# A nanobody against a putative pre-16S rRNA nuclease

A tyrosine on one of the target's β-strands is the landmark of this site, with a glycine-containing loop to one side and an arginine-bearing helix to the other. The target is a bacterial putative pre-16S rRNA nuclease, and the binder is a nanobody. All structures and outcomes here are computed rather than measured, so experiments could disagree.

Target sequence: MQEQPRILALDVGTKTIGVAVSDPLGITAQAVETIRRQSVTQDLAQLQRLVQLYNPERFVVGYPLSMSGAPGPQAQFVETFVEHLRGLELPIDYIDERLTTKQAATALIATGMRRDKRKAVIDQQAAVLILQSYLDRRSRRQAAPDAHQEP

Starting nanobody: QVQLQESGGGLVQAGGSLKLSCTASGLTNSILMMGWFRQIARKKREFVASITKIGGRTNYLDSVKGRFIISRDDAKNTLYLQMNSLKPEDTAVYYCAAGLIQTPYTGPEKYDYWGQGTQVTVSS

Predicted starting complex, target first:
Amino acid sequence: MQEQPRILALDVGTKTIGVAVSDPLGITAQAVETIRRQSVTQDLAQLQRLVQLYNPERFVVGYPLSMSGAPGPQAQFVETFVEHLRGLELPIDYIDERLTTKQAATALIATGMRRDKRKAVIDQQAAVLILQSYLDRRSRRQAAPDAHQEP
Amino acid sequence: QVQLQESGGGLVQAGGSLKLSCTASGLTNSILMMGWFRQIARKKREFVASITKIGGRTNYLDSVKGRFIISRDDAKNTLYLQMNSLKPEDTAVYYCAAGLIQTPYTGPEKYDYWGQGTQVTVSS
């Protein structure tokens, strides 16, 4: 059995932090929980518990870009939280979260789901979508390491 | 889909300077990391320098620290590499690279898009 180190992905919001983890084979993203934010100290304590539970090799954090590619209105908020997150001493990667949240919202609107129920599902799904996008890109890289050589 | 085009390569005397440019076009708004790599014939691409979109953090190969300066101009979608105090061992094809994931790691497998390369030749 070829196990991979775990990865924790975070969707950092003003009121919640959505959390996802990679499966032991590093192929699929699984929802873990949504942390209801209290204080930075309490939030980090919850994340430290998850680090102890999953022993991840890194965090992956969704970064809010505007459609122009500039930092979005919540970017400074995420960056500020990530500076505290560095205290847990794990590498932190960023990935663009713009399309994952819109894709989840569009799909749920098409199903006719109520607005308040859509928000709860979107928050949980955003971390999963962030992590799944990360894992898919990583898998593609490992399968073709020399694909970027030029003639 | 992102296209990268390097320019600014050429022949220069040892001790001289050269500035490389890399213009990005296409769907550039998801790029979170850019870097420069170089390749000598029959060898693997070597990391030279990188700069992150978030935080503007730079990283350099040890042998070019203090001589090369990476920078970017987001308004122009252009990455630069100022190369000073050039040595013959800096002779290589230099490649611009762009990544959709910002990571502290320097391997070429972390980058999604590549330019065609520009030749830098440093004569002794």

Numbering runs sequentially along each chain, without an antibody scheme. That tyrosine is the target's Tyr94, and all three CDRs initially touch it. Each round makes several changes to the reference, meaning the best design so far.

## The central strand and its neighbors

Round 1 changes the binder's Leu32 to Ile, Lys53 to His and Leu100 to Ile. Against the reference, this variant is predicted to bind much more weakly. In the reference, Leu32 rests on the target's Tyr94 and Ile95, Lys53 hydrogen-bonds to the target's Gly69 backbone, and Leu100 leans on the target's Arg137. The variant has no reliable placement, so its contacts can't identify a culprit.

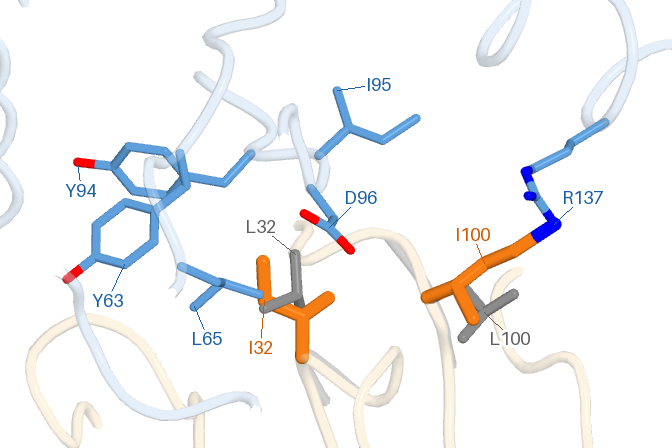
Leu32 to Ile and Leu100 to Ile near the target's Tyr94, Ile95 and Arg137, with old side chains gray, new ones orange and target residues blue. Here and below, any dashes link polar atoms that lie close in one sampled model; the discussion ignores those that don't recur across predictions.

Round 2 tries Ile101 to Trp, Tyr105 to Phe and Tyr111 to Glu. The predicted binding outcome is a large loss. The binder's Ile101 normally nestles among the target's Asp93, Ile95, Tyr134 and Arg137, while Tyr105 lies against the target's Arg58. Tryptophan may be too bulky for that niche, but no convincing complex emerges to check.

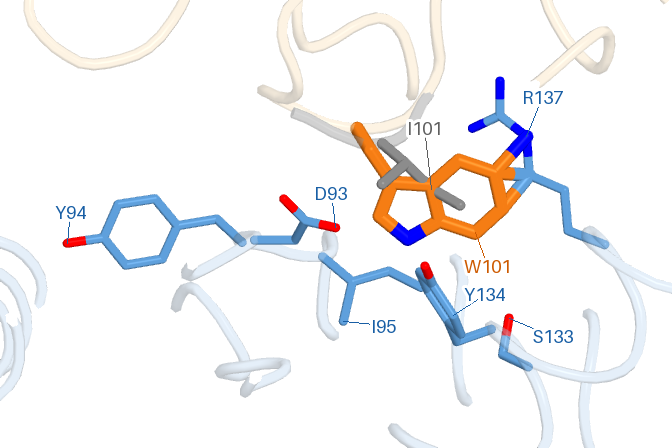
Ile101 to Trp among the target's Asp93, Ile95, Tyr134 and Arg137.

Round 3 brings Ser30 to His, Lys53 to Gln and Thr103 to His. If I had to sum up the prediction, it'd be much worse. All three original residues make hydrogen bonds: Ser30 to the target's Asp96 and Arg98, Lys53 to its Gly69, and Thr103 to its Asp93. Rings may fit poorly where small hydroxyl side chains sat, though the variant's position is too uncertain to tell.

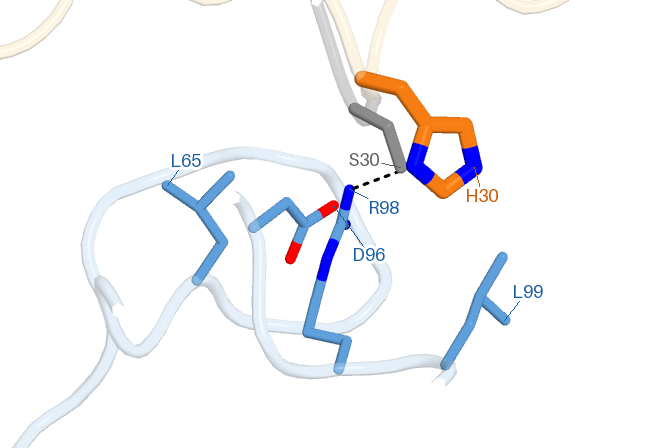
Ser30 to His beside the target's Asp96, Arg98 and Leu99.

## CDR3 and the surrounding arginines

Round 4 changes Ser30 to Thr, Ile101 to Val and Tyr105 to Asn. This variant is predicted to bind tighter, and it becomes the reference. Val101 keeps isoleucine's contacts, but Thr30 only grazes the target's Arg98, and Asn105 lets go of its Arg58. Meanwhile the binder's Lys110 gains a backbone hydrogen bond, and Asp112 a salt bridge, both to the target's Arg137. The benefit may come from CDR3 settling differently, since the changed residues gain nothing themselves.

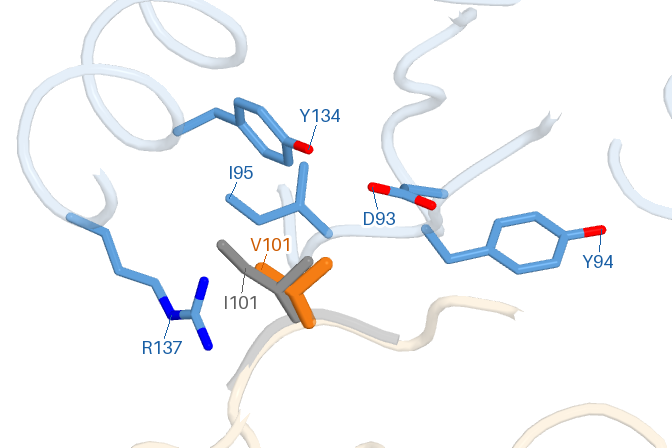
Ile101 to Val with the target's Asp93, Ile95, Tyr134 and Arg137.

Round 5 makes Thr30 to Ser, Gly56 to Asp, Val101 to Ile and Lys110 to Ala. The computed outcome is a gain, so all four carry forward. Ser30 recovers a hydrogen bond to the target's Arg98, Ile101 keeps the same neighbors, and Asp56 makes no lasting contact. Lys110 had been close to the target's Arg58, so alanine plausibly relieves repulsion between positive charges. The gain comes despite losing both of the new bonds to the target's Arg137.

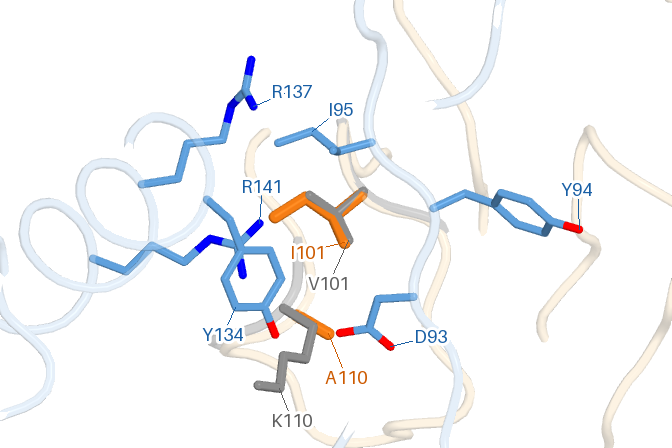
Val101 to Ile and Lys110 to Ala near the target's Ile95, Tyr134, Arg137 and Arg141.

## The loop around Gly69

Round 6 tries Asn29 to His, Ile54 to Leu and Pro108 to Asn. In short, the prediction is far worse. Asn29 had hydrogen-bonded to the target's Met67 backbone and lain against Ser68 and Gly69. His29 abandons that loop for a backbone bond to the target's Arg98. Leu54 keeps the target's Tyr63 and reaches Pro71, but loses Glu79 and Tyr94, suggesting that branching matters even between isomers. Asn108 gives up proline's contact with the target's Gln149.

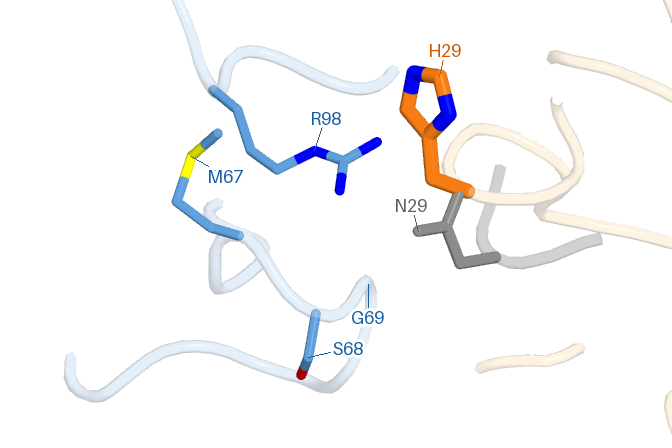
Asn29 to His beside the target's Met67, Ser68, Gly69 and Arg98.

Round 7 changes Lys53 to His, Ile101 to Gln and Pro108 to Gln. Next to the reference, the variant is expected to bind much more weakly. His53 preserves the bond to the target's Gly69, and Gln108 has no stable partner. Of isoleucine's target neighbors, Gln101 retains only Tyr134. I suspect a polar amide suits this partly greasy niche poorly, though that change isn't isolated.

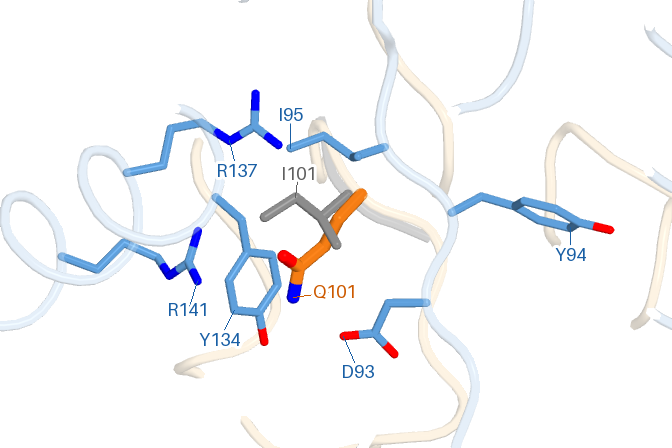
Ile101 to Gln near the target's Ile95, Tyr134 and Arg137.

Round 8 brings Asn29 to Lys, Ile54 to Val and Ala110 to Trp. The predicted result for binding is a loss. Val54 retains isoleucine's partners, and Trp110 adds packing on the target's Tyr134 and Arg141. Lys29 still touches the target's Ser68 and Gly69 but loses the Met67 hydrogen bond. That bond may depend on asparagine's short amide, and the extra packing doesn't make the variant better overall.

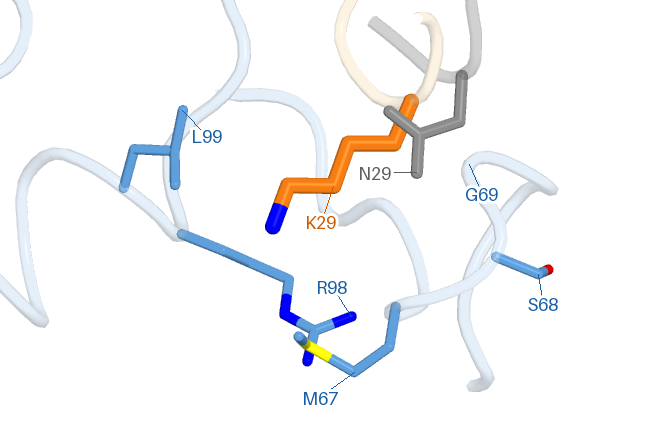
Asn29 to Lys along the target's Met67, Ser68 and Gly69.

## Around Tyr94

Round 9 makes Ser30 to His, Gln102 to Ile and Tyr111 to Pro. Summed up, the computed verdict is much worse. The binder's Gln102 normally lies against the target's Tyr94 and pairs with it backbone to backbone. Proline could distort the CDR3 loop carrying that pairing, and histidine could upset Ser30's bond to the target's Arg98. With no trustworthy complex, both remain guesses.

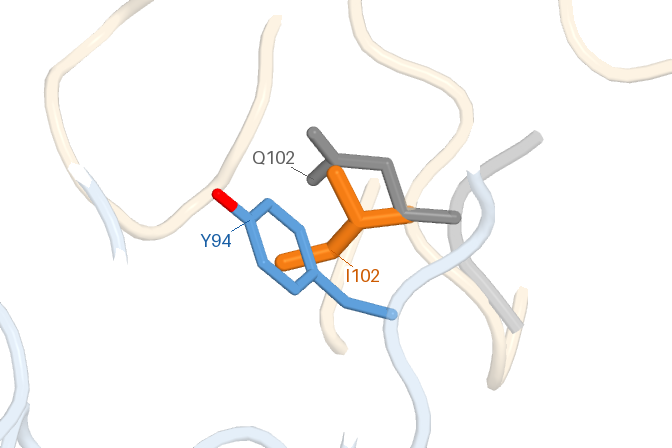
Gln102 to Ile next to the target's Tyr94.

Round 10 tries Leu32 to Val, Pro104 to Ala and Tyr111 to His. This variant is modelled as binding far more weakly than the reference. Leu32 had packed against the target's Tyr94 and Ile95, whereas the shorter Val32 merely brushes its Leu65 and Tyr94. Lost hydrophobic packing is a plausible cause. Positions 104 and 111 make only glancing contact before and after, although they could influence loop shape.

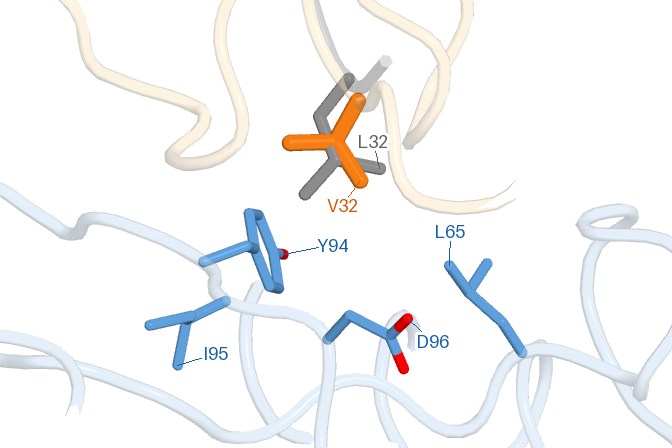
Leu32 to Val facing the target's Leu65, Tyr94 and Ile95.

Round 11 changes Ile54 to Val, Gly99 to Ala and Asn105 to Asp. The predicted binding outcome is a gain, making this the reference. Asp105 forms a salt bridge with the target's Arg58, where asparagine had no steady partner, and the binder's Thr103 gains a hydrogen bond to the same arginine. Val54 keeps the target's Tyr63, Glu79 and Tyr94, while Ala99 just skims its Arg137. Charge pairing is the likeliest explanation, but the binder's Ser30 also picks up the target's Asp96, and Leu32 its Leu65.

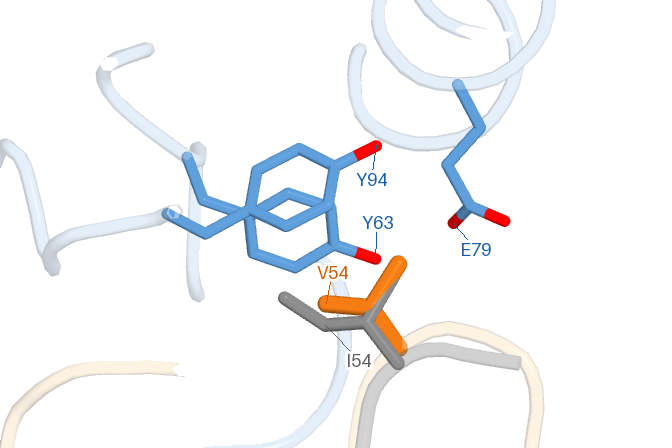
Ile54 to Val against the target's Tyr63, Glu79 and Tyr94.

## Asp96, Arg98 and the Arg137 helix

Round 12 brings Ser30 to Asp, Gly55 to Pro and Ile101 to Leu. I'd sum up this prediction as far worse. Asp30 makes a salt bridge with the target's Arg98, but also sits close to its negatively charged Asp96. Serine's neutral hydroxyl could bond to both. Leu101 loses the target's Ile95 and Tyr134, touching Asp93 and Arg137, and the binder's Leu32 slips off the target's Leu65 and Tyr94. Pro55, like glycine, stays out of steady contact.

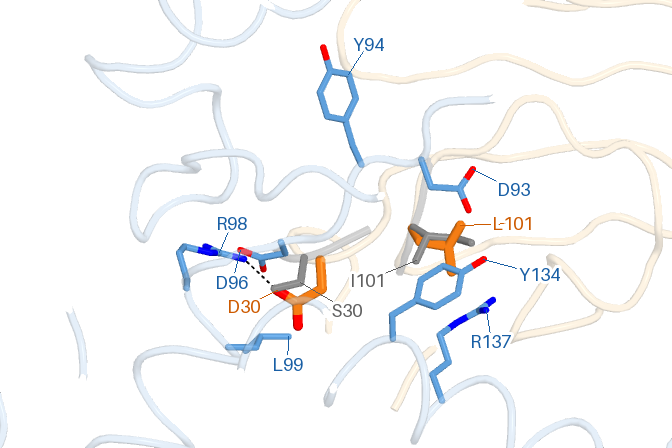
Ser30 to Asp and Ile101 to Leu near the target's Asp96, Arg98, Tyr134 and Arg137.

Round 13 makes Ser30 to Gln, Tyr111 to Asp and Asp112 to Glu. Compared with the reference, predicted binding is much weaker. In the reference, Asp112 forms a salt bridge with the target's Arg137, and Tyr111 lightly touches that helix. Acids look sensible beside arginines, yet this variant finds no dependable placement. Losing the binder's Ser30 hydroxyl or Tyr111 ring may outweigh any attraction.

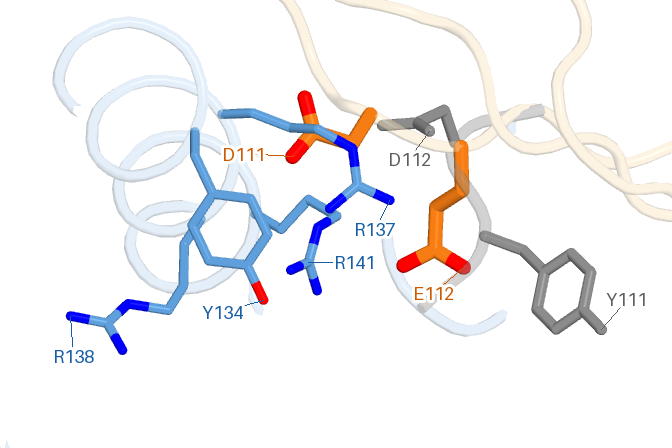
Tyr111 to Asp and Asp112 to Glu, laid onto the earlier design's pose, near the target's Arg137, Arg138 and Arg141.

Round 14 tries Asn29 to Gln, Arg57 to Met, Leu100 to Ala and Tyr111 to Glu. The computed outcome is a heavy loss. Methionine removes a positive charge near the target's Arg86, which ought to help, and Leu100 and Tyr111 had only light contacts. Glutamine may be too long to reproduce Asn29's bond to the target's Met67, but there is no credible complex to confirm it.

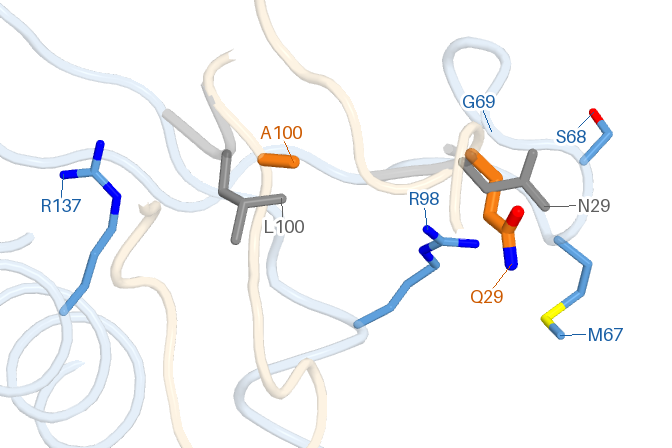
Asn29 to Gln and Leu100 to Ala, laid onto the earlier design's pose, with the target's Met67, Gly69 and Arg137.

Round 15 changes Ser30 to Leu, Val54 to Thr, Tyr111 to Thr and Asp112 to Thr. Put briefly, the prediction is much worse. Leucine can't make serine's side-chain hydrogen bonds, Thr54 puts a hydroxyl where valine met the target's Tyr63 and Tyr94, and Thr112 lacks the charge to pair with its Arg137. The placement is too uncertain to apportion blame.

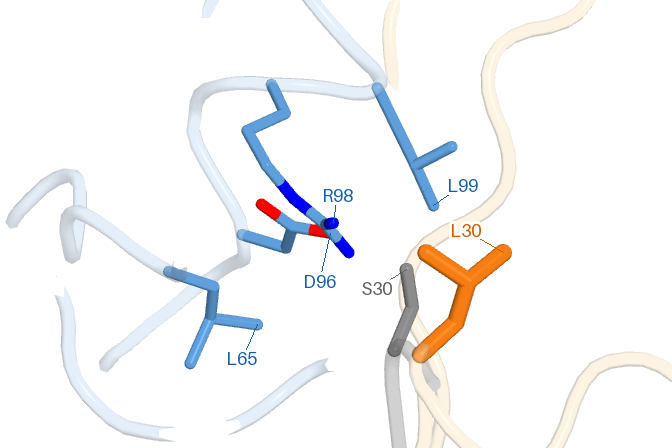
Ser30 to Leu, laid onto the earlier design's pose, beside the target's Asp96, Arg98 and Leu99.

Round 16 brings Ser30 to Met, Lys53 to Arg, Ile101 to Ala and Asp105 to Leu. This variant is predicted to bind far more weakly than the reference. It removes the hydroxyl facing the target's Asp96 and Arg98, most of the side chain packed against its Ile95 and Tyr134, and the acid paired with its Arg58. Any of these could matter, and no reliable complex emerges to separate them.

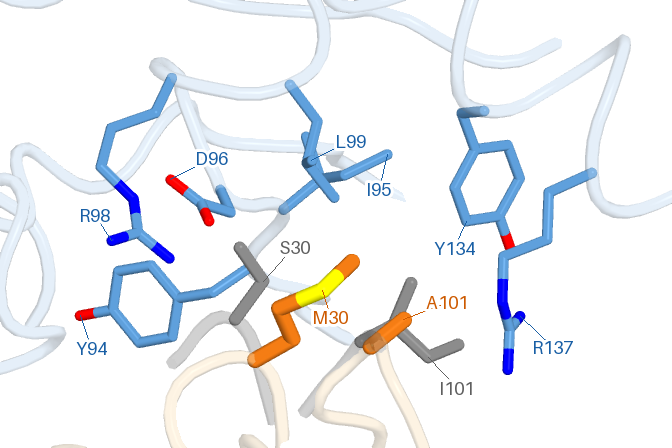
Ser30 to Met and Ile101 to Ala near the target's Ile95, Asp96, Arg98 and Tyr134.

## The whole interface

The best design is the one from round 11, with a confidently modelled interface and predicted binding far better than the start. Its net changes are Ile54 to Val, Gly56 to Asp, Gly99 to Ala, Tyr105 to Asp and Lys110 to Ala.

Final nanobody: QVQLQESGGGLVQAGGSLKLSCTASGLTNSILMMGWFRQIARKKREFVASITKVGDRTNYLDSVKGRFIISRDDAKNTLYLQMNSLKPEDTAVYYCAAALIQTPDTGPEAYDYWGQGTQVTVSS

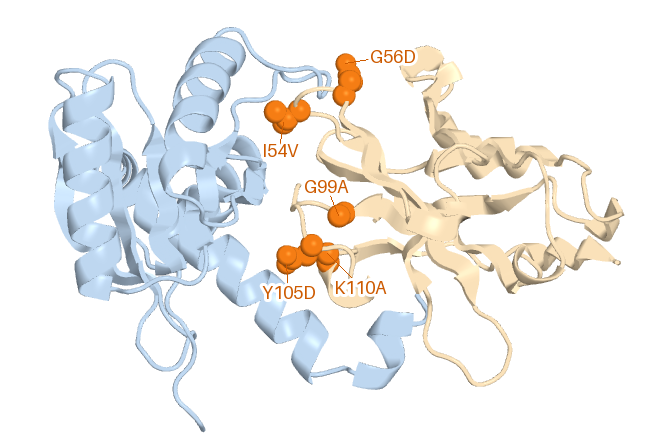
The final complex, target pale blue and binder pale orange, with side chains that differ from the start as orange spheres.

No change is tested alone, so these preferences are inferences. The predictions favor closely fitted hydrophobic side chains around the target's Tyr94 and Ile95: leucine at binder position 32, and β-branched isoleucine or valine at 54 and 101. The binder's Gln102 supplies backbone pairing with that strand.

At the edges, they favor small polar residues: Asn29 for the target's Met67 backbone, Ser30 for its Asp96 and Arg98 (threonine is tolerated), and Thr103 for its Arg58 and Asp93. The binder's Lys53 bonds to the target's Gly69, while Asp105 and Asp112 pair with its Arg58 and Arg137.

The predictions argue against larger or charged residues at binder positions 29 and 30, a different shape or polarity at 101, and probably a positive charge near the target's Arg58. I'd also keep the binder's Tyr111: every variant replacing it fares much worse, though always alongside other changes, and its light contacts don't explain why.